# Reshaping a minibinder against a VapC toxin

The target was a bacterial VapC family toxin from a type II toxin-antitoxin system, and the starting design was a helical minibinder of 83 residues. All structures and changes in binding described here were computed, not measured.

Target sequence: MTALDTNLVVRLLVNDDPRQAARVVHLIQRERVFLPKTVLLECEWVLRHAYGLDRGVILGAFEKLLGLDHLTVEDGAAVEQALAWYAQGLDLADALHLASSQGASAFATFDLRLRRRARRLEAQPRVVAP

Starting design: SEDDEELRRYASIAEDYAEMLGSTREERREQRRRIEEMLEEARRRAGSEEGRRAVREIERALEIFDQRSEALDEIEDEEEREQ

Predicted complex (target, then binder):
Amino acid sequence: MTALDTNLVVRLLVNDDPRQAARVVHLIQRERVFLPKTVLLECEWVLRHAYGLDRGVILGAFEKLLGLDHLTVEDGAAVEQALAWYAQGLDLADALHLASSQGASAFATFDLRLRRRARRLEAQPRVVAP
Amino acid sequence: SEDDEELRRYASIAEDYAEMLGSTREERREQRRRIEEMLEEARRRAGSEEGRRAVREIERALEIFDQRSEALDEIEDEEEREQ
Repeated sequence: MTALDTNLVVRLLVNDDPRQAARVVHLIQRERVFLPKTVLLECEWVLRHAYGLDRGVILGAFEKLLGLDHLTVEDGAAVEQALAWYAQGLDLADALHLASSQGASAFATFDLRLRRRARRLEAQPRVVAP
Repeated sequence: SEDDEELRRYASIAEDYAEMLGSTREERREQRRRIEEMLEEARRRAGSEEGRRAVREIERALEIFDQRSEALDEIEDEEEREQ
């Protein structure tokens, strides 16, 4: 099983280098691939900042990517939850942090916007001030 | 409308094909025929701006499909020659 880095995923999702995209497709056809959570997070940043894609387009691309039979994502349940929160307006980094914190009773932050958004979404664990 | 919704579905299918090409040349040829059929039908049925946007999305997906499929064919040809 081969882990994918950010550039491979970006090439698959964006057609700015068809030969590299075909190489990635070829790899996935021949073996199982693994997607680290941190690569997914970096992909969102690249797609938003370098390619100017909006949240809806990025989310759709990620849903298709994660639906591939030969792909396993790290901590799939947490990623699924994070993408649900991302769909509702949470930054993906915040969503992944919260979704990865299910073993904790609270998530502490100085970020007032995150606290308000997490409360509105009734996200768990509860987001608190330190 | 029902036409707009069906045309968006065609665009989604074409985009899926362009993203994850068929495993064999035969499968990719069949995928291409399917995209062409959807494009012809979409051009006939598009009557709204939303429908015309879906047509453009199918056209772009076909371009991406062709670029990636040709590159994959070349990769496969190179591997065959090296054996």

The binder's third helix lay along the target from N15 to H26. There, binder R68 hydrogen-bonded to target N15 and to the backbone of R11 and L12, while binder E74 and E78 paired with target R19. The binder loop from M20 to G22 met target V25, I28, Q29 and L68, and binder E15 and D16, on the first helix, formed salt bridges with target K64.

Every replacement below was made in the binder and compared with the reference, the best design up to that point.

## Round 1

With R68K, I75L and E78R, predicted affinity decreased sharply. No reliable pose emerged, so explanations are inferences from the reference. Lysine lacks arginine's broad hydrogen-bonding group, leucine reshapes the contact with target A22, R23 and H26, and arginine at 78 would face the like charge of target R19.

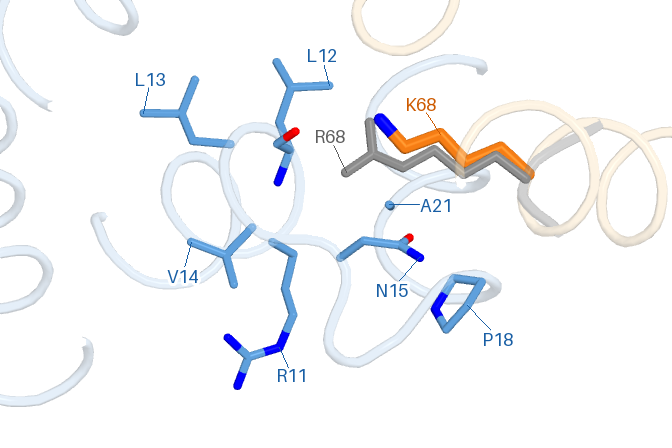
R68K laid onto the reference pose near target R11, L12 and N15, with the old side chain gray, the new one orange and target residues blue. Only one of the repeated predictions is pictured each time, with dashes for its possible hydrogen bonds; the text goes by what most predictions agree on, which may be fewer bonds.

## Round 2

E19M, R68Q and L72N were expected to give a much weaker binder, and its placement was uncertain. Binder E19 had only grazed the target, leaving little to lose. Glutamine at 68 may have been too short to reach the target backbone, and asparagine put a polar group where leucine had rested against target H26.

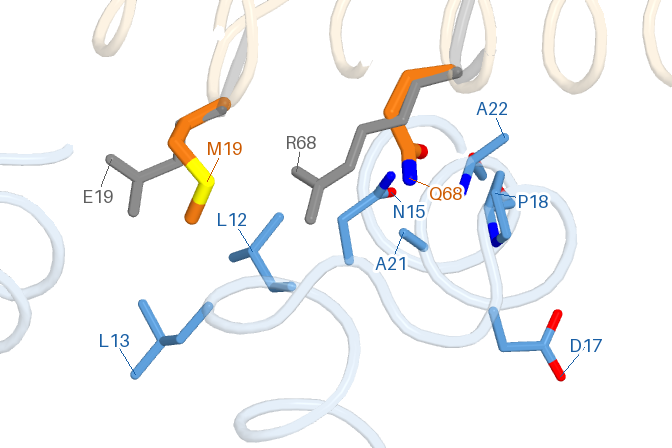
R68Q and E19M laid onto the reference pose near target L12, L13 and N15.

## Round 3

E15R, R68A and L72H were computed to be strongly unfavorable. No dependable complex was found. Alanine cannot supply R68's hydrogen bonds, arginine at 15 reverses the charge facing target K64, and histidine is more polar than the leucine that touched target H26.

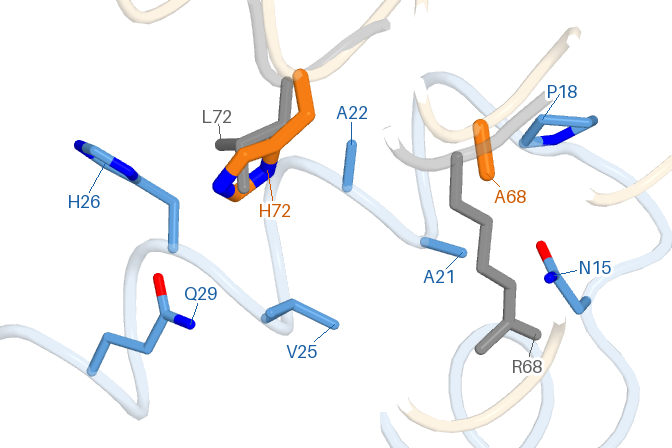
R68A and L72H near target N15, A21 and H26.

## Round 4

Predicted affinity fell steeply with E15S and L21E, and the pose became unresolved. Serine gave up the charge that paired with target K64. Glutamate brought a carboxylate to where the loop leucine had covered target V25, plausibly a poor match for a hydrophobic surface.

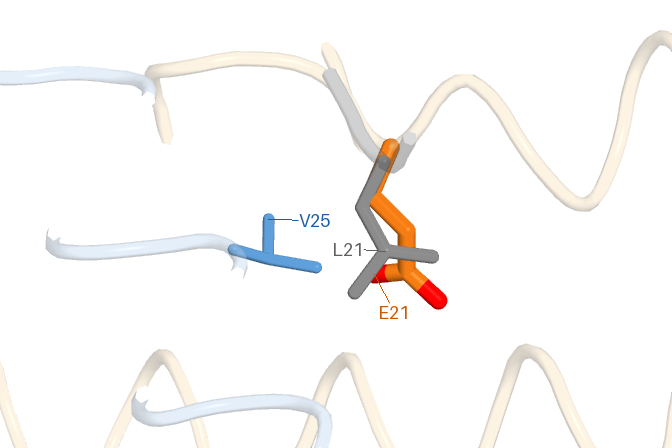
L21E beside target V25.

## Round 5

The variant carrying Q67W and R68Y was expected to bind far more weakly. It could not be docked with confidence. Both original residues had hydrogen-bonded to target N15, and neighboring aromatic rings probably could not reproduce that polar fit.

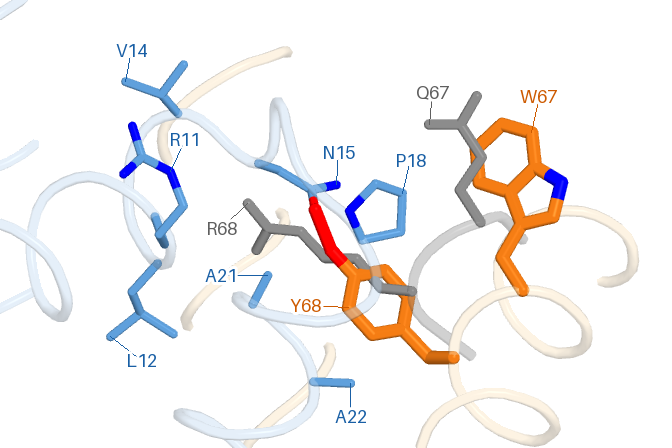
R68Y and Q67W near target L12, N15 and P18.

## Round 6

E15V with R68Y brought a large decrease in predicted affinity. The tyrosine lay against target N15, A21, A22 and V25 but made none of arginine's hydrogen bonds, suggesting that filling the space was not enough. Binder E15 and D16 both lost their salt bridges to target K64, which binder E19 took over, and binder M20 left target I28 and L68.

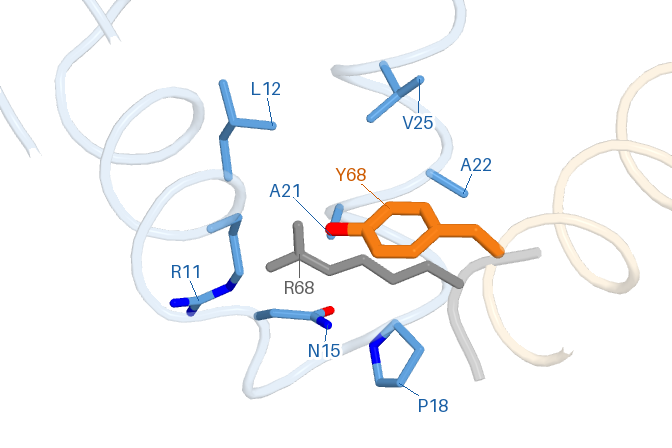
R68Y among target N15, A21, A22 and V25.

## Round 7

L21F and L72I were computed to be highly unfavorable, leaving no trustworthy pose. Both kept their hydrophobic character, so shape may have mattered: phenylalanine is bulkier beside target V25, and isoleucine branches closer to the helix backbone beside target H26.

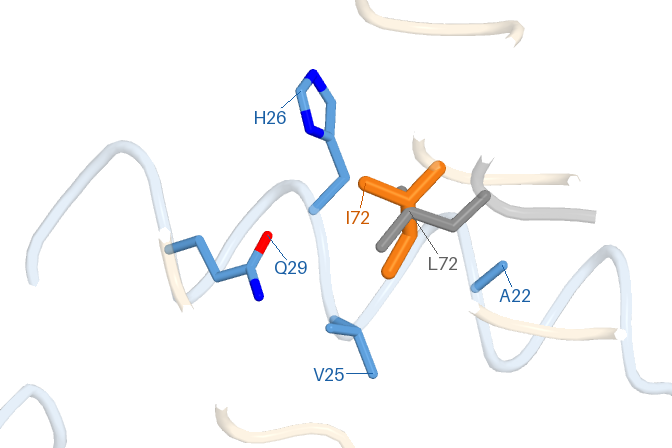
L72I near target A22, V25 and H26.

## Round 8

With L21P and D73E, predicted affinity increased. Proline kept the contact with target V25 and the backbone hydrogen bond to Q29, while position 73 still made no lasting contact. Binder G22 lost its bond to target Q29, but binder S23 settled against that residue and binder L72 gained target A22 and V25. Proline may have stiffened the loop in a useful shape, although it was not tested alone. Both replacements entered the reference.

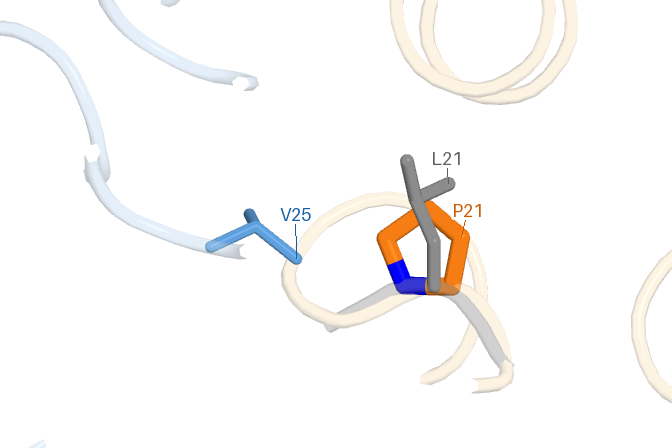
L21P beside target V25.

## Round 9

P21E, Q67A and R68H were expected to make a far weaker binder. The complex was too uncertain to read. Glutamate again put charge beside target V25, alanine removed a hydrogen-bonding partner of target N15, and histidine lacks arginine's reach toward the target backbone.

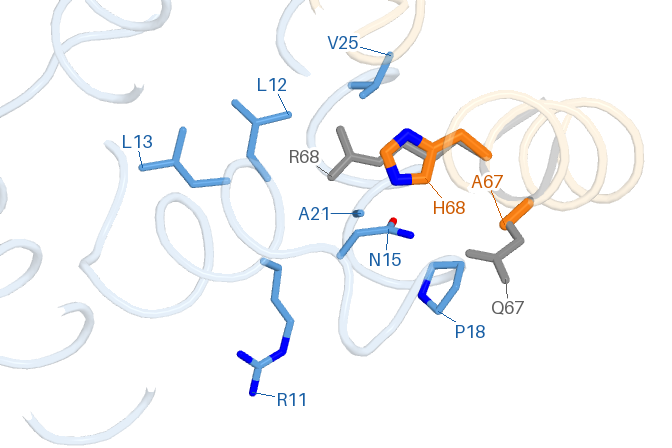
R68H and Q67A laid onto the reference pose near target L12, N15 and P18.

## Round 10

Q67K, A71P and E79K lowered predicted affinity greatly, with no settled pose. Proline probably disturbed the third helix where it passed target R19. Binder E79 had bonded to target H26 and R30, so lysine would turn attraction to R30 into repulsion, while lysine at 67 altered the partner of target N15.

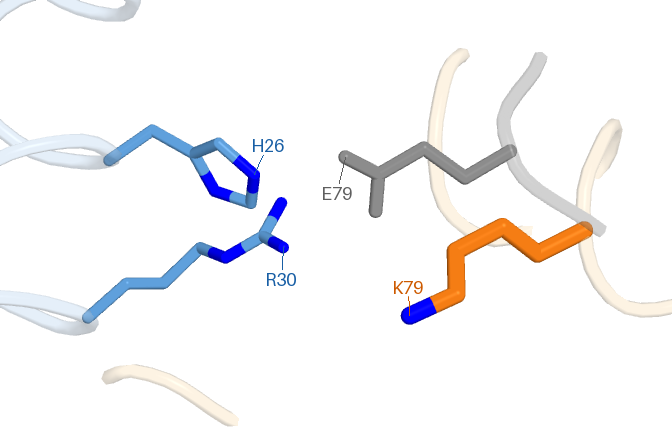
E79K laid onto the reference pose near target H26 and R30.

## Round 11

The combination of E15K, D16G and M20F was computed to be very unfavorable. Positions 15 and 16 lost their salt bridges to target K64, and binder E19 switched from target L12 to that lysine. Phenylalanine touched target L12 and L68 but gave up V25 and I28, which the flexible methionine had covered. Lost charge pairing, poorer packing or glycine's loosening of the helix could each have contributed.

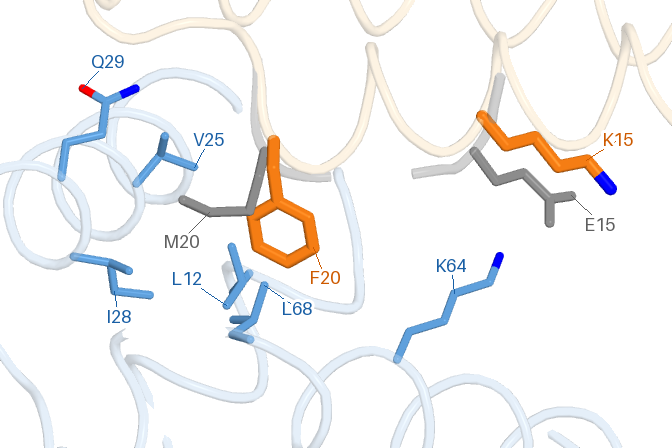
M20F and E15K near target L12, V25, I28, K64 and L68.

## Round 12

E19L, G22A and E36R were expected to yield a stronger binder. Leucine kept the contact with target L12 and added K64, whose long hydrocarbon stem suits a nonpolar neighbor. The new alanine restored the loop's backbone hydrogen bond to target Q29, and position 36 stayed off the interface. Binder S12 gained a backbone hydrogen bond to target K64, while binder E15 lost its salt bridge, which evidently was dispensable here. All three replacements were carried forward.

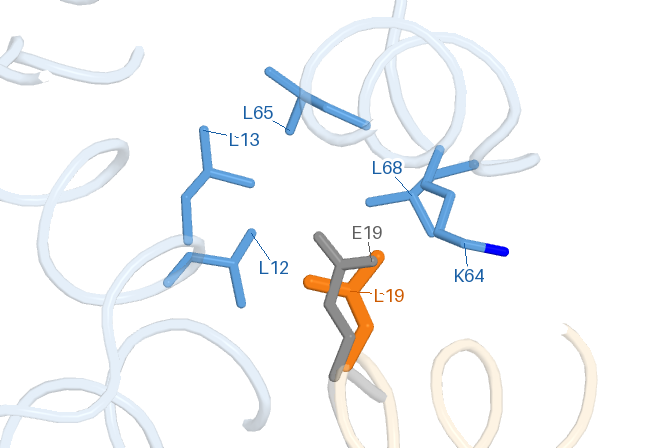
E19L near target L12, L13 and K64.

## Round 13

Q67E and I75V left predicted affinity about the same. Glutamate, similar in shape to glutamine, kept the contacts with target N15 and P18. The smaller valine held target H26 but lost A22 and R23, while binder R68 gained target V25. These shifts may have been minor or may have canceled, and the reference was retained.

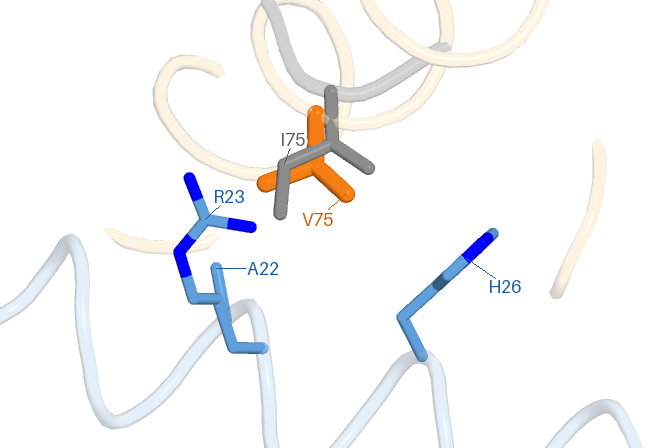
I75V near target A22, R23 and H26.

## Round 14

L19E and S23A were computed to be strongly unfavorable. Alanine still rested on target Q29, as serine had. Glutamate, however, only brushed target L12 and K64, where leucine had fitted closely, and binder S12 lost its hydrogen bonds to that lysine. With round 12, this suggested a preference for leucine at 19, though neither round isolated it.

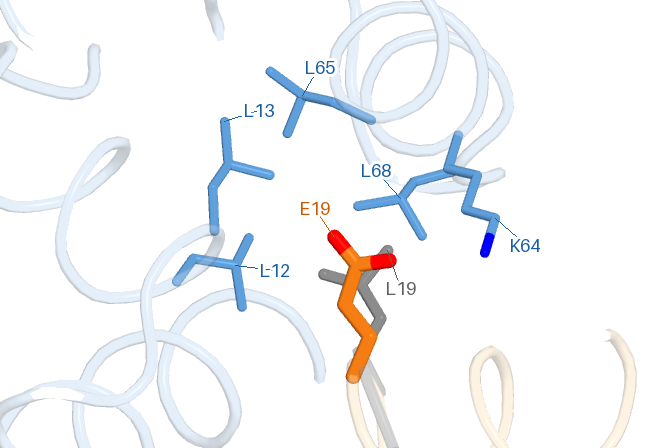
L19E near target L12, L13 and K64.

## Round 15

Predicted affinity increased with M38L and I58L. Neither position, in the second and third helices respectively, made a steady contact with the target before or after, so the contacts do not explain the gain. Better packing within the binder is one possibility. This variant became the reference.

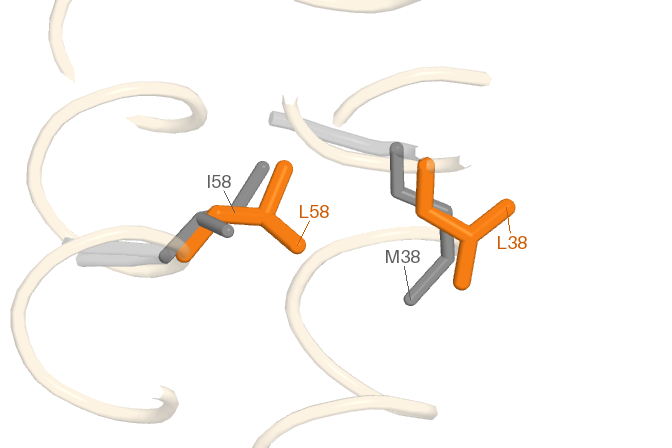
M38L and I58L, with no target residue close enough to be drawn.

## Round 16

Q67H, R68V and I75W were expected to weaken binding greatly, and no convincing pose remained. Valine cannot make R68's side-chain hydrogen bonds to target L12 and N15. Histidine changed the neighboring polar contact, and tryptophan may have crowded target A22, R23 and H26.

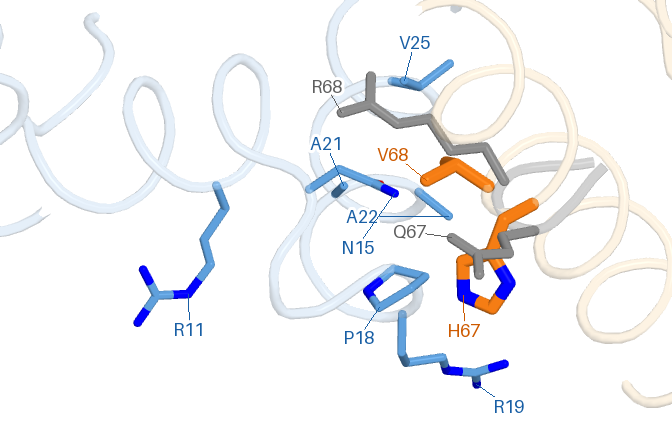
R68V and Q67H laid onto the reference pose near target N15, P18 and A21.

## Round 17

E78Q with E79L caused a large drop in predicted affinity. The binder's position became uncertain. Binder E78 had paired with target R19 and R23, and E79 with R30, besides hydrogen-bonding to H26. Neutralizing both probably removed much of the attraction to this basic patch.

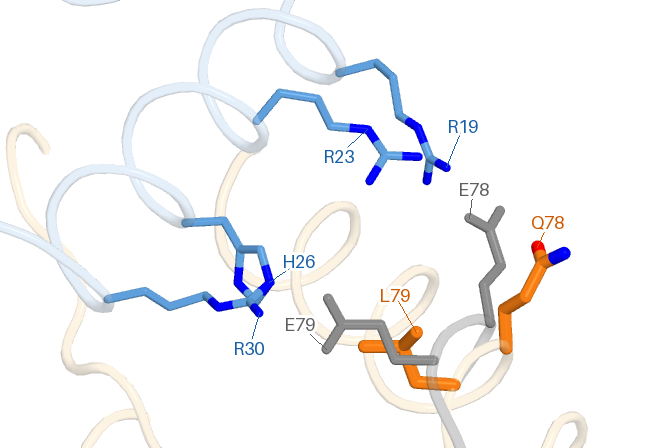
E78Q and E79L laid onto the reference pose near target R19, R23, H26 and R30.

## Round 18

E15Y and A71R were computed to be very unfavorable. Tyrosine, like the glutamate before it, hardly met target K64. Arginine touched target P18, R19 and A22 more fully than alanine had, but brought its positive charge close to R19, and binder R68 lost contact with target A21. Repulsion and crowding probably outweighed the added contact.

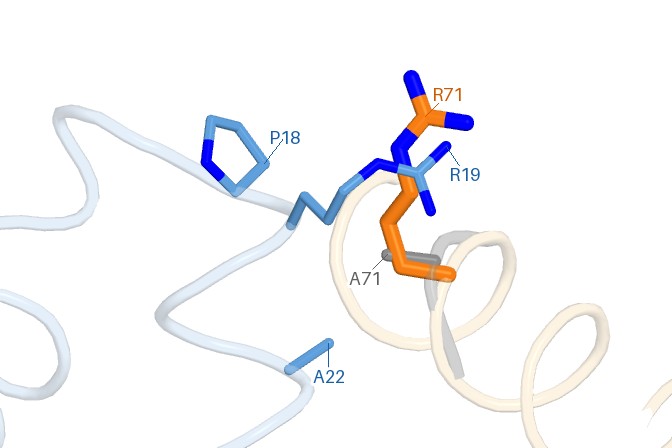
A71R near target P18, R19 and A22.

## The resulting design

The best design came from round 15 and carried E19L, L21P, G22A, E36R, M38L, I58L and D73E. It was expected to be a much stronger binder than the start, with a confidently modelled interface.

Final design: SEDDEELRRYASIAEDYALMPASTREERREQRRRIRELLEEARRRAGSEEGRRAVRELERALEIFDQRSEALEEIEDEEEREQ

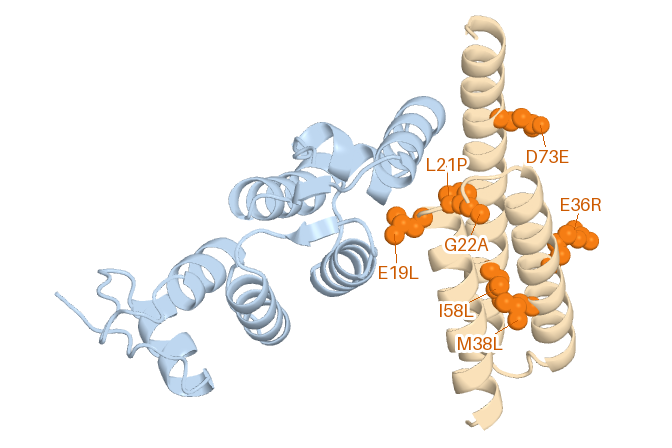
The final complex, with the target pale blue, the binder pale orange and side chains that differ from the start as orange spheres.

## What this target wants

The predictions favor arginine at binder position 68, hydrogen-bonding to target N15 and the L12 backbone. Every variant without it fared far worse, although each carried other replacements too. Beside it, binder position 67 accepted glutamine or glutamate. Acidic residues at binder 74, 78 and 79 complement target R19, R23 and R30, and position 71 appears best kept small.

The favored hydrophobic contacts come from binder L19 against target L12 and K64, binder M20 and P21 around target V25, and binder L72 and I75 around target A22 and H26, with valine tolerated at 75 alongside Q67E. The binder's loop backbone bonds to target Q29, while binder S12 and D16 hold target K64.

The predictions argue against positive charge facing the target's arginines, carboxylates at binder 19 or 21, proline within the third helix, and bulky aromatics at the closely fitted positions.